Refining an antibody Fv against the shell protein PduB

The starting design is an antibody Fv set against the circularly permuted BMC domain of PduB, a microcompartment shell protein from Limosilactobacillus reuteri. All structures and binding outcomes here are computed predictions, not measurements.

Target: KAGHLELQFTARAAGAAHLGLGAVEGKAFGLICGCPSGIGVVMGDKALKTAGVEPLNFTSPSHGTSFSNEGCLTITGDSGAVRQAVMAGREVGLKLLSQF

Starting design: VH: EVQLVESGGGLVQPGGSLRLSCAASGFRFQYYIMNWVRQAPGKGLEWVGEILIKLQGSTTHYAESVKGRFTISRDDSKNSLYLQMNSLKTEDTAVYYCARESEIDESSPDGYGGFDPWGQGTTVTVSS VL: DIVMTQTPLSLSVTPGQPASISCKSSQSLQDSDGINYLNWVLQKPGQSPQRLIYEASNRASGVPDRFSGSGSGTDFTLKISRVEAEDVGVYYCMQFLSLPTFGQGTKLEIK

Computed backbone of the complex, before any changes:
């Protein structure tokens, strides 16, 4: 079965409210997921190396989904940096999916 | 196909409570920020609130006009979004829409921005 | 909250003629990525709203090329090059930079 990607970029979403470390207004949020989880790991690594973003969490989702073998990185930072990181992760993820 | 279907609207007295539901299908619901937007009769659109994804702690934000009275929740296992409305006022009378926040995805790098799709709406009437 | 102000609030247009709607925001909608987080939304009579334009100038899927969005910062414009009967409805601008807010709406009617 072919893998998939799941991506999210939100310029406005969480920067003010939810970092748990004293939220900073205006920070963007990014989600970078790949299935199988190995794709997600490579995508996340590329994202973190591409732009000055802060990792929030990396998960291997397992509960209640039909694609439980996903690797998901969540990131925050300046909207330009987060967008750049999400797009970089997307690019490498698509390349990996094409080899599937 | 991506679909959002609201339900639970009805007639309720001021001070009462009502719970709206939004059933989602055709996409991986757990990865999308979801929103409620309402429209009073003959009036424009008013954002009600949002709920972020579980990976962001399912954090909610509300318009000042409903803060403290309305609660948004989600159940990702049921692909469902909820709006619990308490202490209803006549000015809460409106059509309530659920809306999916549009995101960048693997097929389109520039799909982010705004709400796509919107549901068909469910009507709440708050009247004595 | 970012206040969105639309002008005009109502338009009556002869079919085939152009239409233009202005939207101003109380603060810049351009973020550090150079993107203006401004949407245009159309609600046709009896229908739910639908996304028309995102990021100020990008047409959503299925939107005819007679619709165009432009502007930056605090001043934005939606243009319809040739109005058709199916374009009747209420047009809203909406900012998406922070907690979303809508303009008052511009009702477009055919004359």
């Amino acid at each position: 079965k072919a893998g998939h990607l799941e991506l999210q970029f939100t310029a406005r979403a969480a920067g003010a409210a939810h970092l748990g470390l004293g939220a900073v207004e205006g920070k963007a949020f990014g989600l970078i997921c790949g299935c199988p989880s190995g794709i997600g790991v490579v995508m996340g690594d590329k994202a973190l190396k591409t732009a000055g973003v802060e990792p929030l969490n990396f998960t291997s989702p397992s509960h209640g989904t039909s694609f439980s073998n996903e690797g998901c990185l969540t990131i925050t930072g300046d909207s330009g940096a987060v967008r750049q990181a999400v797009m970089a992760g997307r690019e490498v993820g698509l390349k990996l999916l094409s080899q599937f | 196909e991506v679909q959002l279907v609201e339900s639970g609207g009805g007639l309720v007295q001021p001070g009462g409570s009502l719970r709206l539901s939004c059933a989602a299908s055709g996409f991986r619901f757990q990865y999308y920020i979801m929103n409620w937007v309402r429209q009073a009769p003959g009036k424009g659109l008013e954002w009600v609130g949002e709920i972020l994804i579980k990976l962001q702690g399912s954090t909610t934000h509300y318009a000042e006009s409903v803060k403290g009275r309305f609660t948004i929740s989600r159940d990702d296992s049921k692909n469902s979004l909820y709006l619990q409305m308490n202490s209803l006022k006549t000015e809460d009378t409106a059509v309530y829409y659920c809306a999916r926040e549009s995101e960048i995805d693997e097929s389109s790098p520039d799909g982010y921005g705004g709400f796509d799709p919107w549901g068909q709406g469910t009507t709440v009437t708050v009247s004595s | 909250d970012i206040v969105m102000t639309q002008t005009p609030l109502s338009l009556s247009v002869t079919p085939g003629q152009p239409a233009s709607i202005s939207c101003k925001s109380s603060q810049s909608l351009q973020d550090s990525d150079g993107i203006n987080y401004l949407n245009w939304v159309l609600q046709k009579p009896g229908q739910s709203p639908q996304r028309l334009i995102y990021e100020a100038s990008n047409r959503a899927s299925g939107v005819p090329d007679r619709f165009s969005g432009s502007g930056s910062g605090t001043d934005f414009t939606l243009k319809i090059s040739r109005v058709e009967a199916e374009d009747v409805g209420v047009y809203y601008c909406m900012q998406f930079l922070s907690l979303p807010t809508f303009g008052q709406g511009t009702k477009l009617e055919i004359k």

Numbering is sequential along each chain. Antibody residues are labelled heavy or light, and unlabelled residues are the target's. Heavy CDR1 and CDR2 cover the target's strands, while heavy CDR3 lies beside Phe9 and reaches the helix bearing Met87 and Arg90. Heavy Glu50 and heavy Glu101 form salt bridges with Arg12, as light Asp33 and light Glu55 do with Arg83. Each mutant is built on and compared with the baseline, the best design so far, and only favored substitutions carry forward.

Heavy Y31F removes the hydroxyl from a tyrosine that hydrogen-bonds to Glu70 and rests against Glu6, Leu31, Cys33 and Cys72. The calculation disfavors it. The ring keeps some neighbors but loses Glu70 and Cys72, suggesting that the hydroxyl helps seat the loop in this design.

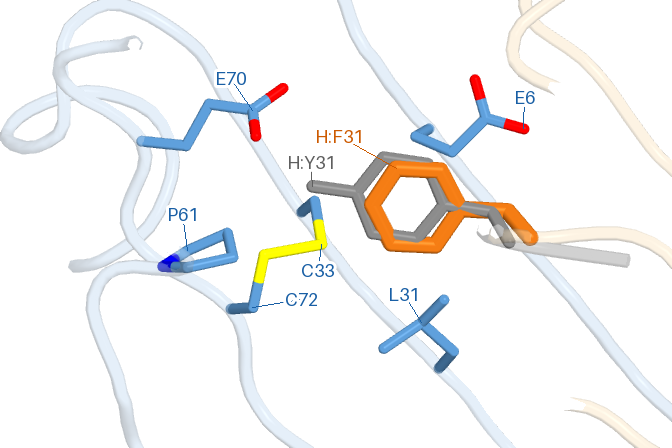
Heavy Y31F, with the old side chain gray, the new one orange, and target residues including Glu6, Leu31 and Glu70 blue. Only one of the repeated predictions is pictured each time, with dashes for its possible hydrogen bonds; the discussion ignores those that don't recur across predictions.

Heavy Y112F alters a CDR3 tyrosine that touches Phe9 and Thr10 and hydrogen-bonds to the Ala11 backbone. It is predicted to be neutral. The ring now reaches Leu7, Val86 and Met87, where hydrophobic contact may repay the lost bond.

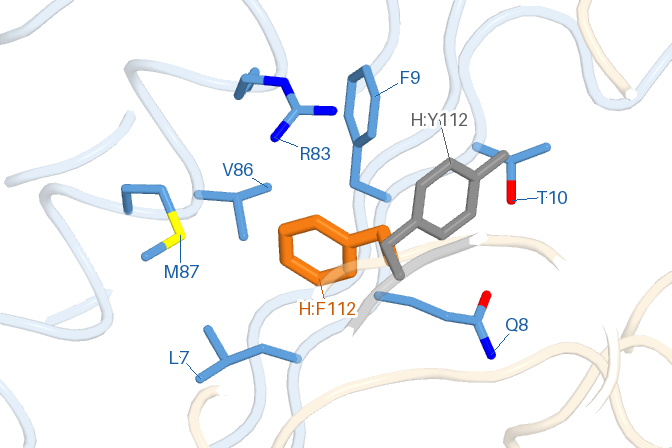
Heavy Y112F near Phe9, Val86 and Met87.

Heavy Y112F is next paired with heavy E106S, replacing a glutamate that bonds to the Leu5 backbone and, through its own backbone, to Arg90. This mutant is disfavored. Serine touches Leu5 without either bond, while phenylalanine meets Gln8, Phe9 and Arg83. Since heavy Y112F alone is neutral, the serine or the combination is the likely cause.

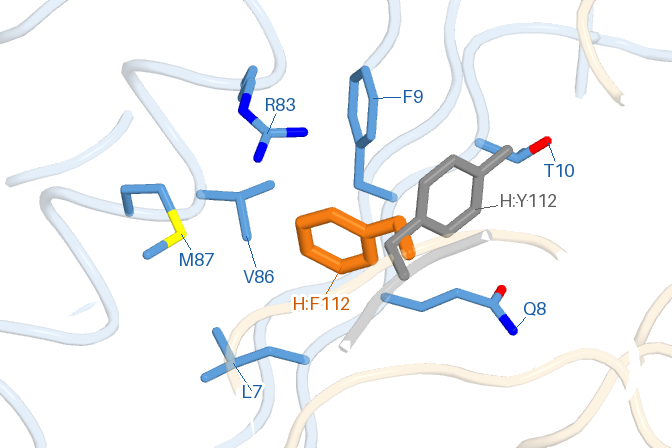
Heavy Y112F near Gln8, Phe9 and Arg83.

Light F96Q exchanges a ring lying against Arg12 for an amide. The prediction hardly moves. Glutamine finds no lasting contact, so the ring appears dispensable.

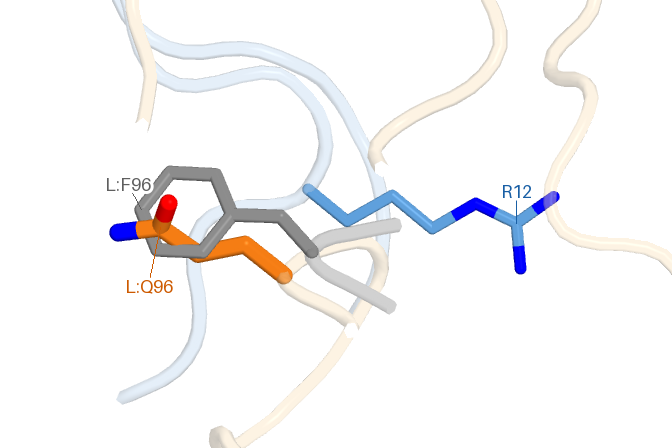
Light F96Q beside Arg12.

Light Y37D replaces a tyrosine that touches Ala11 and bonds to Arg83, while light P100R replaces a proline against Arg12. The pair is predicted to be strongly deleterious. No reliable pose emerges. Losing the ring or placing a positive charge beside Arg12 could each be responsible.

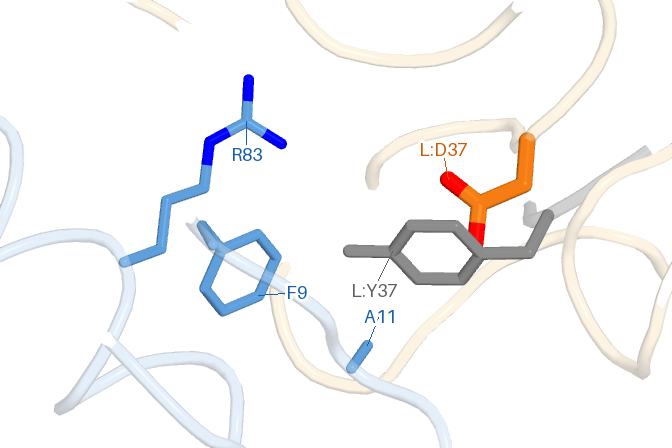
Light Y37D near Phe9, Ala11 and Arg83.

Heavy Q56W enlarges a CDR2 residue resting on Phe29, with a neutral predicted effect. Tryptophan spreads across the strands to Gln8, Leu31 and Thr74, but heavy CDR3 loses bonds to Phe9 and Arg90, perhaps cancelling the gain.

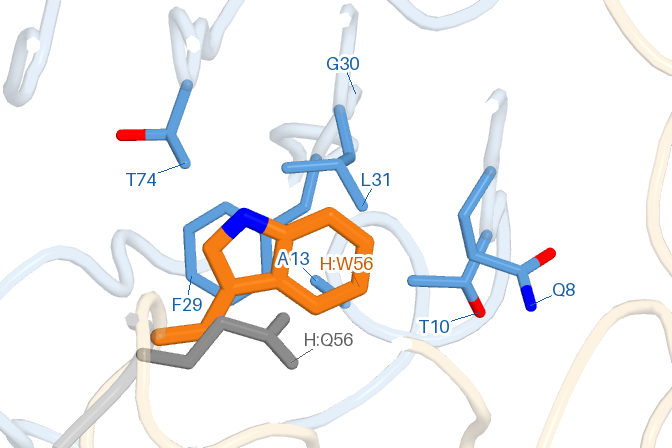
Heavy Q56W near Phe29, Leu31 and Thr74.

Heavy E103T shortens a residue bonded to Gln8 and the Phe9 backbone, and light I35Y enlarges one that only grazes Arg83. The calculation favors this mutant, which becomes the baseline. Threonine keeps the glutamate's bonds without its charge, and tyrosine lies against Arg83. A neutral group is cheaper to bury and aromatic rings suit arginine, so either substitution may help.

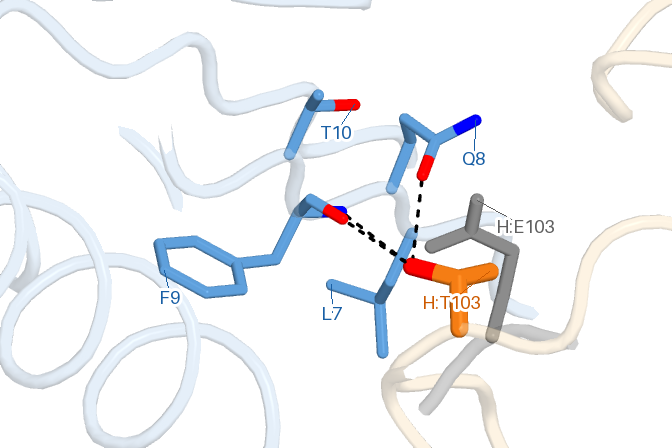
Heavy E103T beside Gln8 and Phe9.

On this baseline, heavy Y112F again removes the hydroxyl bonded to the Ala11 backbone. The predicted effect is neutral. Phenylalanine contacts Phe9 and Arg83, suggesting that the ring alone suffices.

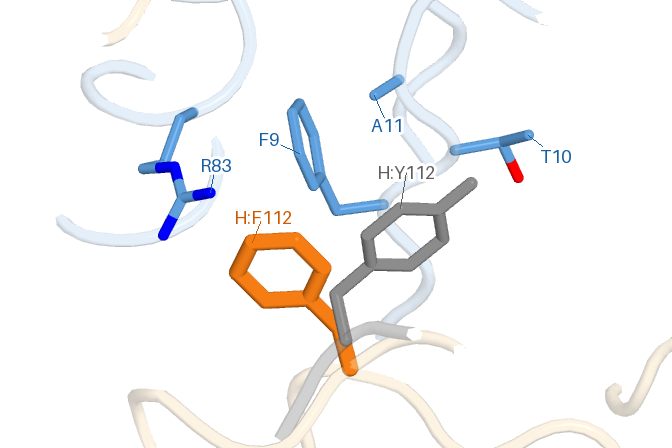
Heavy Y112F near Phe9, Ala11 and Arg83.

Heavy R28W replaces an arginine that forms a salt bridge with Glu6 and touches His4 and Phe67, while heavy T59H changes a residue without stable contacts. Together they are predicted to be neutral. Tryptophan hydrogen-bonds to Glu6 and histidine reaches Ala16 and His18, so new contacts need not bring a gain.

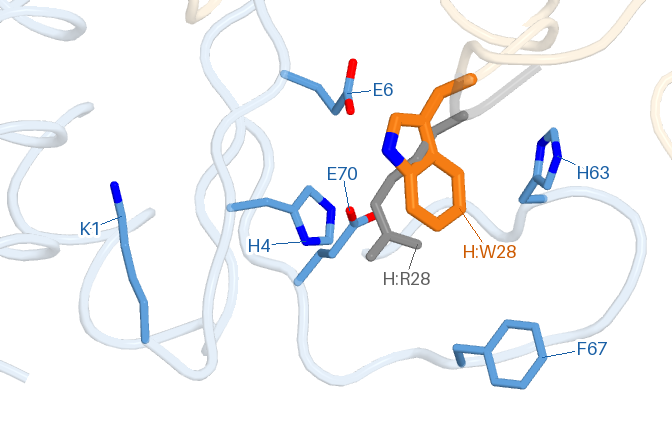
Heavy R28W near His4, Glu6 and His63.

Heavy I33V trims a side chain that brushes Gln8 and Thr10. The calculation is indifferent. Valine only skims Gln8 and the pose shifts, suggesting that little depends on the missing methyl group.

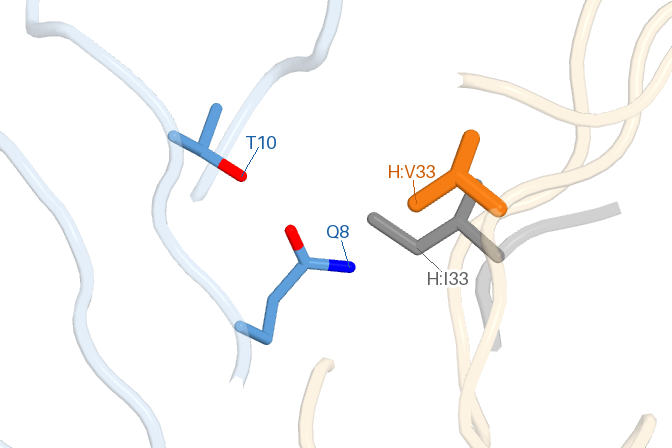
Heavy I33V beside Gln8 and Thr10.

Heavy Q56L makes the residue on Phe29 hydrophobic and is predicted to be neutral. Leucine adds Ala13, Ala16 and Ala17, possibly offset by heavy CDR3 losing contact with Met87.

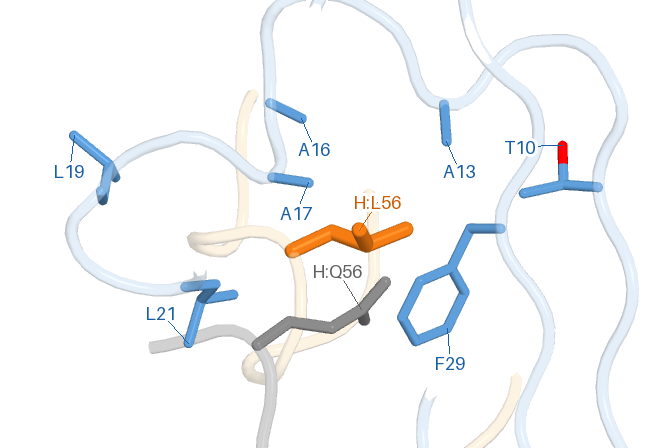
Heavy Q56L near Ala16, Ala17 and Phe29.

Heavy Q30T, at a position with no steady partner, accompanies heavy Q56Y at the Phe29 contact. Predicted binding stays about level. Threonine touches Phe67, and tyrosine bonds to Gln8 and the Leu31 backbone. Heavy Thr103 loses its own bond to Gln8, so this may be merely an exchange of partners.

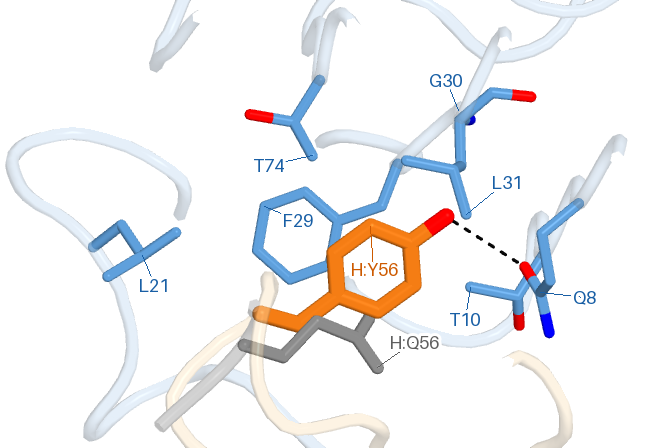
Heavy Q56Y near Gln8, Phe29 and Leu31.

Heavy Q56I and heavy Y112F alter the Phe29 contact and the Ala11 bond together. The calculation shows no clear preference. The pose shifts, isoleucine reaching Leu56 and Thr74 and phenylalanine reaching Met87, which may balance the hydrogen bonds lost by heavy Thr103.

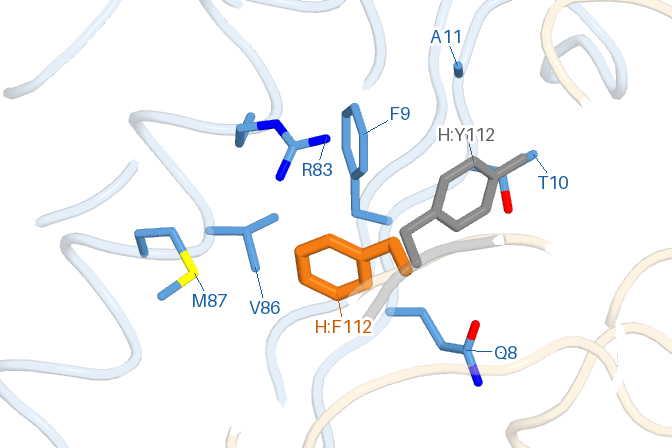
Heavy Y112F near Gln8, Phe9 and Met87.

Heavy R28S removes the long arginine that spans His4 and Phe67 and pairs with Glu6. It is predicted to be beneficial and joins the baseline. Serine simply hydrogen-bonds to Glu6. Tryptophan also made that bond, in a neutral double mutant, so the advantage may lie in satisfying Glu6 with a small side chain.

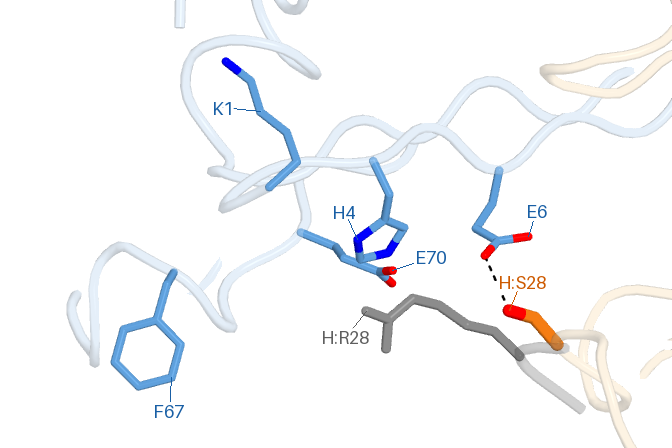
Heavy R28S near His4, Glu6 and Phe67.

Heavy Q30R and light L97Y change residues that lack persistent target contacts. The result is predicted to be neutral. Arginine pairs with Glu70 and tyrosine touches Ala14, but the cost of stripping water from the charges may absorb any benefit.

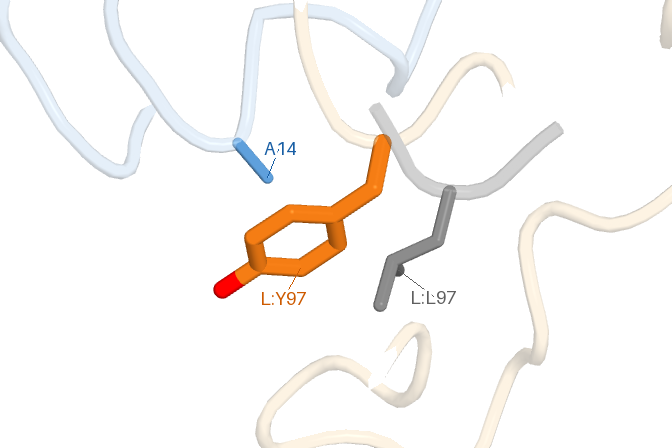
Light L97Y beside Ala14.

Light D31M replaces an aspartate hydrogen-bonded to Ser79, leaving the prediction essentially unchanged. Methionine settles against Ala11, apparently trading a polar contact for a comparable nonpolar one.

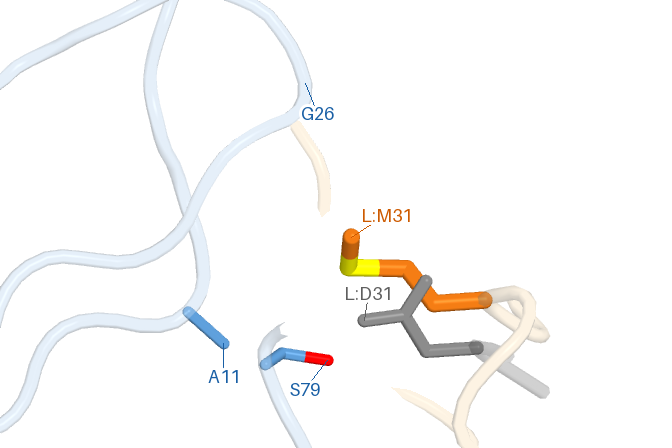
Light D31M near Ala11 and Ser79.

Heavy Y31F and heavy E106S now come together, changing the tyrosine bonded to Glu70 and the glutamate bonded to Leu5 and Arg90. The pair is predicted to be neutral. The Glu70 and Leu5 bonds disappear, but serine keeps the backbone bond to Arg90. Both substitutions appeared in disfavored mutants earlier, so their cost seems to depend on the surrounding sequence.

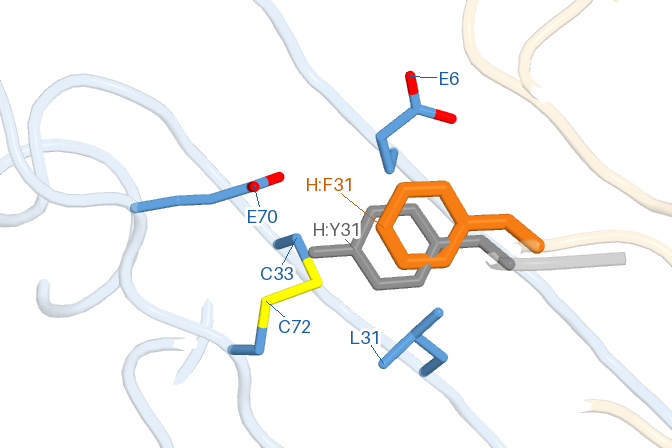
Heavy Y31F near Glu6, Leu31 and Glu70.

Heavy Y32R replaces a tyrosine in marginal contact with Gln8, and heavy L55Q a leucine against Leu31 and Thr74. This mutant is favored by the calculation and becomes the baseline. Glutamine keeps the leucine's partners and adds Phe29, while arginine makes no stable contact. With bonds to Gln8 lost elsewhere, the contacts do not readily explain the gain, and neither substitution can be credited alone.

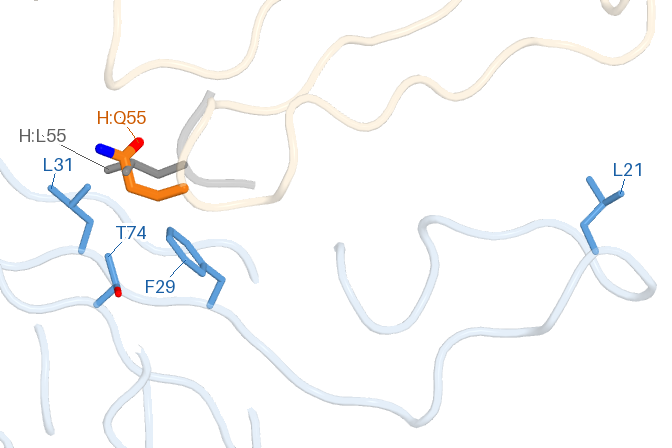
Heavy L55Q near Phe29, Leu31 and Thr74.

The best design carries heavy R28S, Y32R, L55Q and E103T, together with light I35Y. The calculation strongly favors it over the start, and its interface is modelled with confidence.

Final design: VH: EVQLVESGGGLVQPGGSLRLSCAASGFSFQYRIMNWVRQAPGKGLEWVGEILIKQQGSTTHYAESVKGRFTISRDDSKNSLYLQMNSLKTEDTAVYYCARESTIDESSPDGYGGFDPWGQGTTVTVSS VL: DIVMTQTPLSLSVTPGQPASISCKSSQSLQDSDGYNYLNWVLQKPGQSPQRLIYEASNRASGVPDRFSGSGSGTDFTLKISRVEAEDVGVYYCMQFLSLPTFGQGTKLEIK

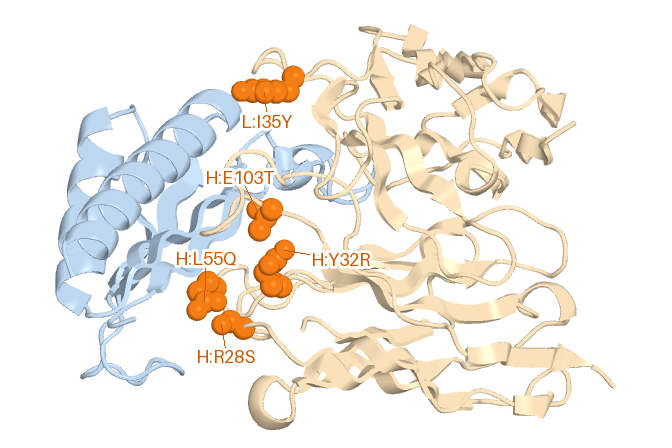
The final complex, with the target pale blue, the antibody pale orange, and side chains that differ from the start as orange spheres.

Against this target, the predictions favor a heavy CDR3 with hydrophobic side chains around Phe9: heavy Ile104, which also meets Val86 and Met87, and either tyrosine or phenylalanine at heavy 112. Hydrogen bonds flank them, from heavy Thr103 and heavy Glu106 to the strand backbone, and from the loop's backbone to Arg90. Acids and aromatic rings surround the target's other key arginines, with heavy Glu50, heavy Glu101 and the replaceable light Phe96 at Arg12, and light Glu55, light Tyr35 and light Tyr37 at Arg83.

Over the strands, the favored design has a small hydrogen-bonding residue at heavy 28 for Glu6, tyrosine at heavy 31 for Glu70, and glutamine at heavy 55 together with arginine at heavy 32. Larger or more hydrophobic residues at heavy 56 add contacts without predicted gain. The predictions argue for caution in trimming heavy Tyr31 or heavy Glu106, and most strongly against combining aspartate at light 37 with arginine at light 100.